Fitting an antibody Fv to a fructose PTS transporter subunit

An exposed carboxylate is comfortable in water, and a binder that covers one must replace the hydrogen bonds it takes away. This site on subunit IIA of a fructose PTS transporter from Bacilli posed that problem repeatedly, with acidic loops lying beside a helical surface that mixed charged and greasy side chains.

Target sequence, possibly a single domain: MEARDAIKRKLIKTNMNVTTKDEAFSELVSLLKNEGFVSDEGGFIKDIYLRESEGQTGIGNYIAIPHGKSSHVTEPAVVIGINSSEIPWETLDDNGVKVIVLFAVENDSIAAQEHL

Starting Fv: VH: EVQLQESGPSLVKPSQTLSLTCSVTGDSITSRYWSWIRKFPGNKLEYMGYISYRGKTYYHPSLKSRISITRDTSKNQHYLQLSSVTTEDTATYYCANLKKNYWGEGTLVTVSA VL: DIVLTQSPATLSVTPGDSVSLSCRASQSVFFQLHWYQQKSHESPRLLIKYADTLESGIPSRFSGSGSGTDFTLSINSVETEDFGMYFCQQGKSPPYTFGGGTKLEIK

In silico complex, binder last:
């Protein structure tokens, strides 16, 4: 699935006003759950953090690209959050994050990827 | 494979500066945050601070007046300095990256007259 | 600072027993709670990350549970190599902190 196909206007939150990564994930994942893309908020958020431990998602210029590879994803999606202030985040340029592009992808299950 | 190795004097006199080197192989020190952690006699672990991708530092508030973490990117090393040491600074010192689960072997530093 | 309180301080068991170790946080760490084992003269060894995820290479007799403030490390059928210190560590916010440890010892 291409990222453009997964981006929908209803999955863009331009007026976030949170101060922590936890809060940012909670708001974005709640939106994914309410729109039917994720079945379990807590489980999905944990899978996002497991992916965070594998590599840095703060790519600099106030942007983060976290991934949630998870069995809790019912339909792949991209959710975008724009926050009013910098959120503390490990980034390649030591700045914080204001724009979060969260990728919700199905687990690495071969069956899920190979479905016609 | 990433490996971390601490080195430096094992004995330091009170009021002197404790200086340790962490040598990193298998990864660039500019691609991760690198931390120092120490374990006291009695099995208490203390997170001391980190140095970031661009060289910004974070220090535990209780150490902020005495601690310095620096690096030399050309040698792929980062350094811990702790000034004005006392016998209470006797500990095993580790360099680490907690998120990737990288730990050095640790080096015991004894502060004694 | 987020204080992590581990209990019991010492747990004496016979190999083959199943045990649970407790870690309580002074404020919510969500699920950013990790468990380490440390034997004498060794570096800490990560067992469980993010409350309940087994680190690669760790035996399946280890498991973790909990979220928020109350966390448990379980060892099903303790083996002789499992004796040593166990620490919880929170990764939610600096300064990252460790619990005071639980010593697992042979009875």

The structures and outcomes here were all predicted by modelling, and none was tested in the lab. Numbering runs sequentially along each chain. Binder residues are marked VH or VL, and unmarked residues belong to the target. Each mutant was built on, and compared with, the current lead, initially the starting Fv.

Mutant 1. VH S52R/Y53F changed two neighbours in CDR-H2. The serine had hydrogen-bonded to target D94, while the tyrosine had hydrogen-bonded to Q56 and rested against Q56, T91 and L92. The predicted verdict was a severely impaired binder. It could not be placed reliably on the target, but arginine may have been too bulky for the serine's space.

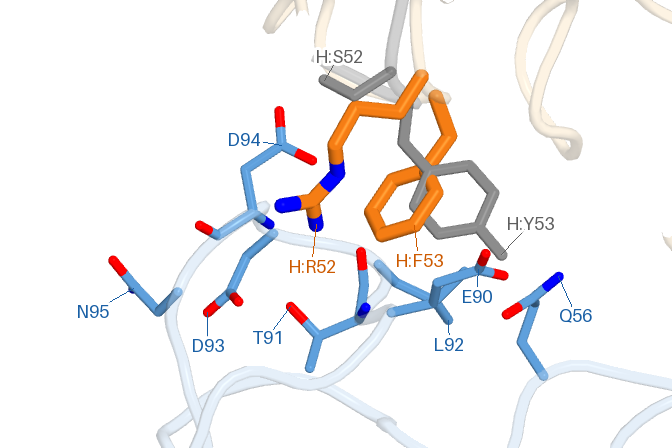
VH S52R/Y53F laid onto the earlier pose near target Q56, L92 and D94, with old side chains gray, new ones orange and target residues blue. In every panel, a dashed line is a polar contact in that particular model; some don't hold up in repeat predictions, and the text doesn't count them.

Mutant 2. VH R54E came with VL D52Y. The arginine had lain along D93 and D94 and hydrogen-bonded to the L92 backbone, and the aspartate had formed a salt bridge with K46. The complex was predicted to be far weaker, with no dependable geometry. Adding an acid beside two aspartates and removing a salt bridge were both plausible costs.

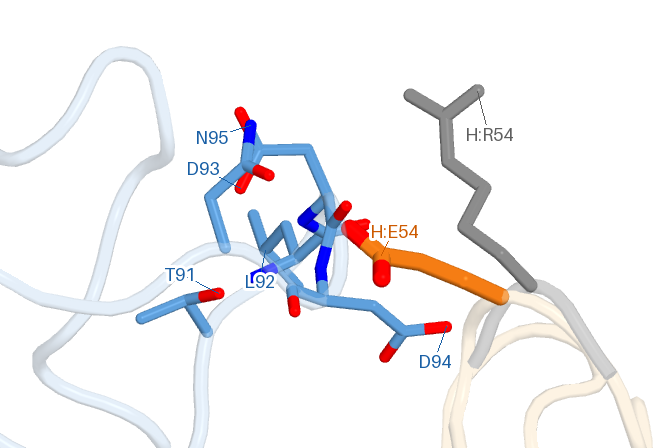
VH R54E laid onto the earlier pose beside target L92, D93 and D94.

Mutant 3. VH Y33E/Y53E replaced the CDR-H1 ring that touched E90 and the CDR-H2 ring that met Q56, T91 and L92. The computed effect on binding was strongly unfavorable. No convincing arrangement emerged, perhaps because two carboxylates now faced an already acidic loop.

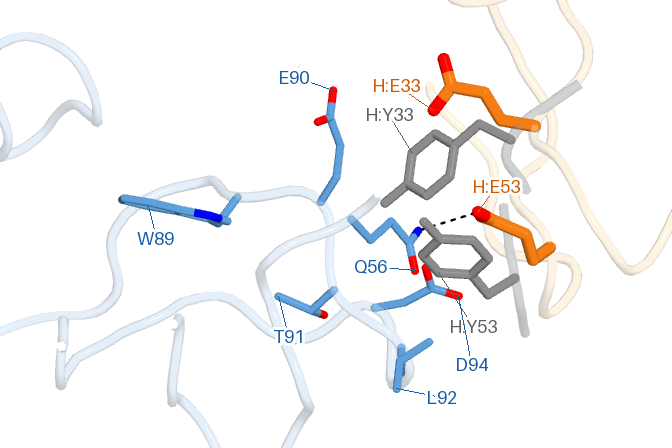
VH Y33E/Y53E with target Q56, E90, L92 and D94.

Mutant 4. VH S52A/R54Y removed the serine hydroxyl that bonded to D94 and the arginine that covered D93 and D94. Modelling suggested that the pair heavily disfavored complex formation. The docking was too uncertain to show whether the missing hydrogen bonds or the rigid new ring mattered more.

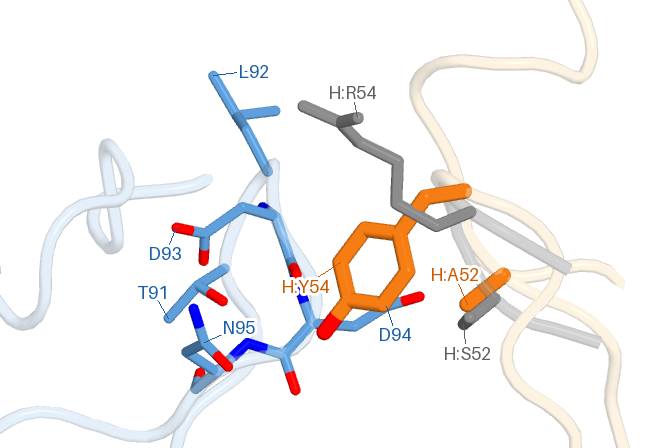
VH S52A/R54Y laid onto the earlier pose near target L92, D93 and D94.

Mutant 5. VH R54K was combined with VL F31V/K92R. Besides the arginine on the acidic loop, this changed a CDR-L1 phenylalanine nestled against I45, K46 and Y49, and a CDR-L3 lysine paired with D22. The prediction was for a much poorer binder, without a trustworthy pose. Both positive charges survived, so shape was the likelier problem, possibly valine's shorter reach toward the helix.

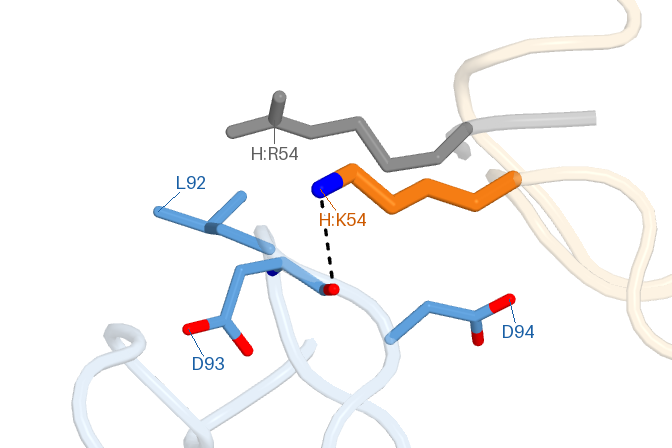
VH R54K beside target L92, D93 and D94.

Mutant 6. VH Y53P/K56H/K99R altered the tyrosine at Q56, a lysine resting on D94, and a CDR-H3 lysine that bridged to E90 close to the like-charged K21. The modelled complex bound far less tightly. Its structure was unresolved and the cause unclear, though mostly neutral histidine would offer D94 less attraction than lysine.

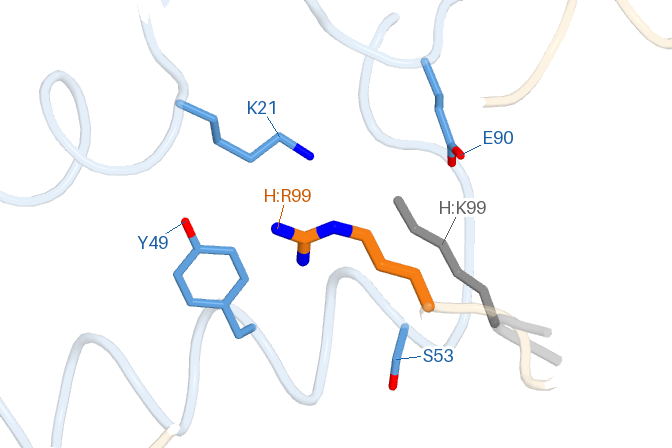
VH K99R with target K21, Y49, S53 and E90.

Mutant 7. VH K56L joined VL Q32M/Y50F. The old residues had touched D94, Y49 and the Y49/L50/S53 patch, respectively. The expected effect was very unfavorable, and no binding mode stood out. All three changes removed polar groups, which may have left target polar atoms covered but unpartnered.

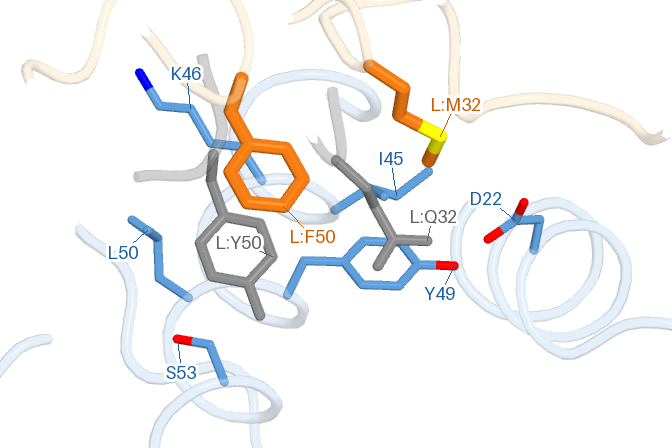
VL Q32M/Y50F with target D22, Y49, L50 and S53.

Mutant 8. VH S52G/Y53R was paired with VL Q32R, changing the serine bonded to D94, the tyrosine bonded to Q56 and the glutamine against Y49. The set was predicted to favor complex formation and became the current lead. Glycine hardly reached D94, but VH Y33 and the backbone of VH K56 gained hydrogen bonds to it, and VH Y33 also bonded to the T91 backbone. VH R53 bonded to Q56 and, through its backbone, to D94. VL R32 hydrogen-bonded to Y49 and took over the D22 salt bridge from VL K92. Removing the serine may have let D94 settle into the loop, although no change was tested alone.

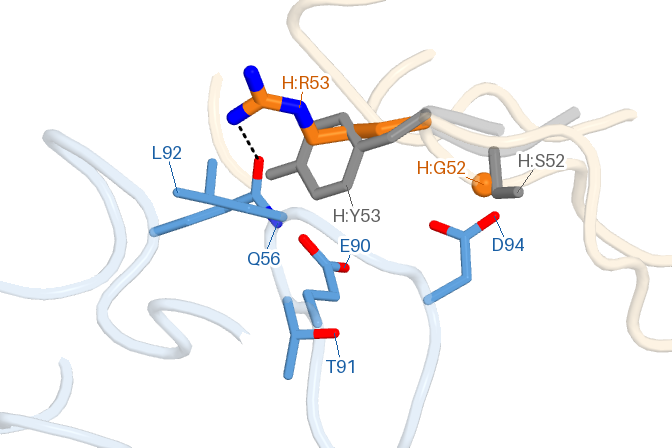
VH S52G/Y53R with target Q56, T91, L92 and D94.

Mutant 9. VH N101S changed a CDR-H3 residue with no lasting target contact, and VL R32H replaced the arginine engaging D22 and Y49. The computed verdict was an improved binder, and both changes were carried forward. The serine made no steady contact either. Histidine hydrogen-bonded to D22 and lay against it and Y49, while VL K92 regained its salt bridge. A compact, mostly neutral ring probably shared D22 with the lysine more easily, though an indirect contribution from the serine remained possible.

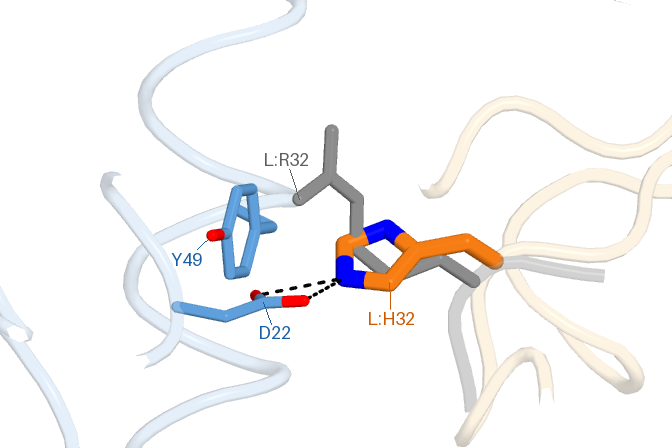
VL R32H with target D22 and Y49.

Mutant 10. VH K99I and VL Y50M/D52Q replaced the salt-bridge partners of E90 and K46, along with a CDR-L2 ring spanning K46, Y49 and L50. Predicted binding was much weaker than the current lead's. Isoleucine touched S53 instead, methionine reached only Y49 and L50, and glutamine made a neutral hydrogen bond to K46. VL F31 also lost Y49. Giving up two ion pairs and some aromatic packing likely added up.

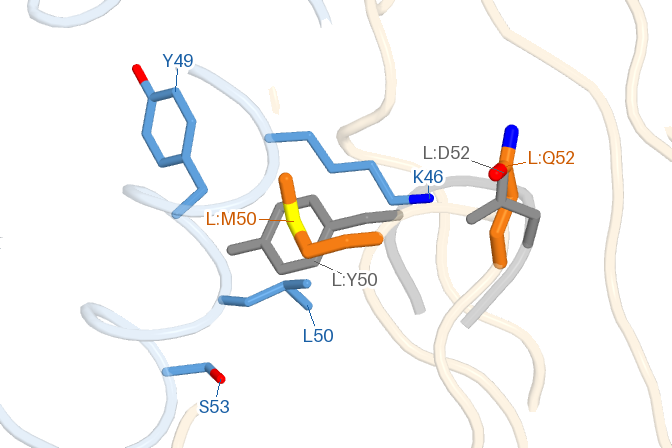
VL Y50M/D52Q with target K46, Y49, L50 and S53.

Mutant 11. VH R54M/L98K changed the arginine along D93 and D94 and a CDR-H3 leucine with no steady contact. The modelled effect was roughly neutral, so the current lead stayed. Methionine kept the packing and the backbone bond to D94, while the new lysine bridged to E90 and VH K99 shifted toward S53. A long, flexible side chain may have sufficed at VH 54, unless the added bridge masked a loss.

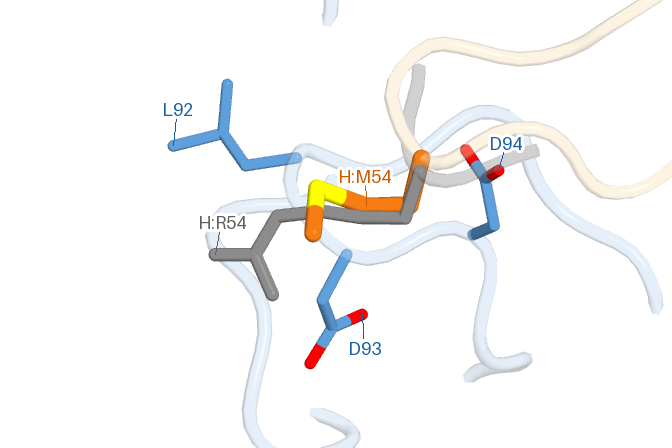
VH R54M beside target L92, D93 and D94.

Mutant 12. VL H32K/K92Y changed both partners of D22, including the histidine against Y49. Together they were predicted to disfavor complex formation strongly. The new lysine bridged to D22 and hydrogen-bonded to Y49, the tyrosine merely leaned on D22, and VH K99 lost its packing on E90. Mutant 8 had tolerated a similar handover of the bridge, so these contacts did not fully explain the drop.

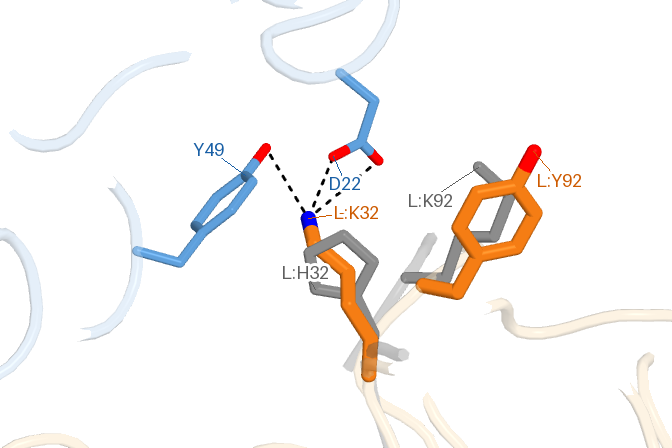
VL H32K/K92Y with target D22 and Y49.

Mutant 13. VH R53L came with VL F30W/K49I. In the current lead, the arginine rested on Q56 and L92, the phenylalanine grazed I45, and the framework lysine touched L50. The predicted verdict was an equivalent binder, which was not kept. Leucine preserved the arginine's contacts and tryptophan reached D22 and I45, but isoleucine scarcely met L50 and VH Y33 lost its bond to D94. Gains and losses may have cancelled.

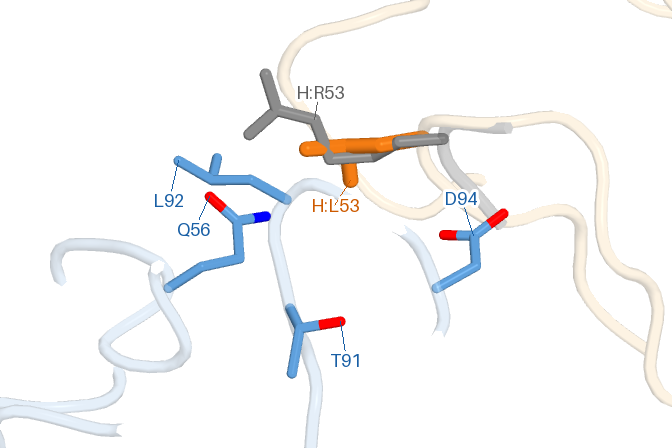
VH R53L with target Q56, T91, L92 and D94.

Mutant 14. VH G52S/R53Y and VL H32Q restored the starting residues opposite D94, Q56/L92 and D22/Y49, leaving only VH N101S. The complex was computed to bind far less tightly. Serine bonded to D94 again and tyrosine packed broadly, but VH Y33 lost its bonds to T91 and D94, and VH K56 lost its backbone bond. Glutamine bonded to D22 without packing against it. The serine hydroxyl seemed a poor trade for that network, and VH N101S alone did not sustain the gains.

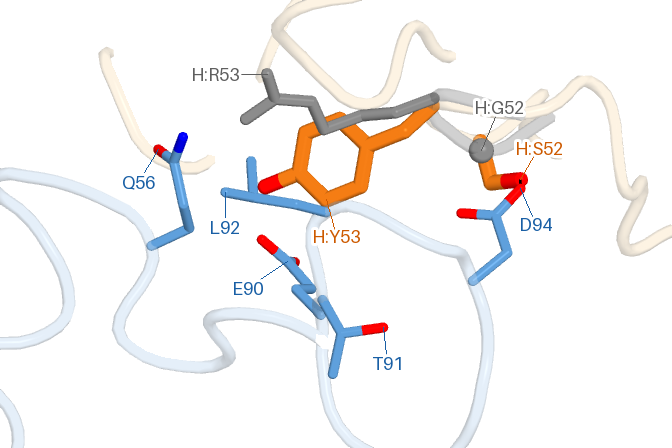
VH G52S/R53Y with target Q56, E90, T91, L92 and D94.

Mutant 15. VH R53P/G55N/K56R changed three CDR-H2 residues whose backbones bonded to D94, the first also touching Q56 and L92. The predicted effect was about neutral, leaving the current lead in place. Proline, lacking an amide hydrogen, kept only L92. The other two retained their bonds, arginine added one to the D94 backbone, and the VH S31 backbone bonded to Q56, perhaps compensating.

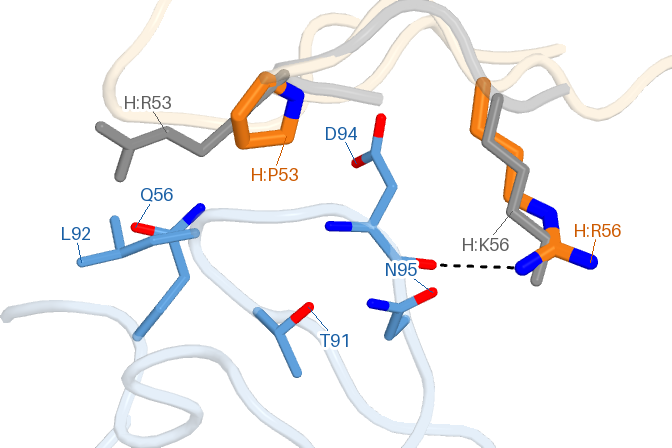
VH R53P/K56R with target Q56, L92, D94 and N95.

The best design overall was mutant 9, carrying VH S52G/Y53R/N101S and VL Q32H. It was predicted to bind far better than the starting Fv, with a confidently modelled interface.

Final Fv: VH: EVQLQESGPSLVKPSQTLSLTCSVTGDSITSRYWSWIRKFPGNKLEYMGYIGRRGKTYYHPSLKSRISITRDTSKNQHYLQLSSVTTEDTATYYCANLKKSYWGEGTLVTVSA VL: DIVLTQSPATLSVTPGDSVSLSCRASQSVFFHLHWYQQKSHESPRLLIKYADTLESGIPSRFSGSGSGTDFTLSINSVETEDFGMYFCQQGKSPPYTFGGGTKLEIK

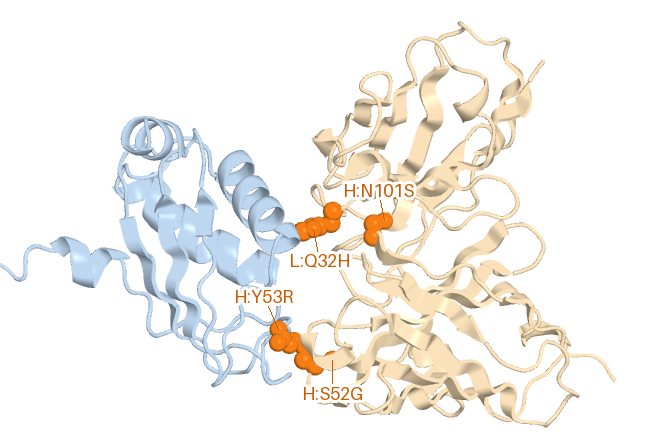
The final complex, with the target pale blue, the binder pale orange and side chains that differ from the start as orange spheres.

On the acidic loop, the predictions favored surrounding D94 with hydrogen bonds from VH Y33 and the backbone of VH 53 to 56, with glycine at VH 52 apparently making room. Given that glycine, VH 53 accepted arginine, leucine or proline against L92, and VH 54 accepted arginine or methionine. On the helical surface, they favored aromatics at VL 31 and 50 over I45, K46, Y49 and L50, and histidine at VL 32 between D22 and Y49. The preferred charge pairs were VH K99 with E90, VL D52 with K46, and VL K92 with D22. Because changes always came in groups, these preferences are inferences, but the predictions argued against acids facing the acidic loop, bulk at VH 52, smaller replacements for the VL aromatics, and trading those salt bridges for neutral contacts.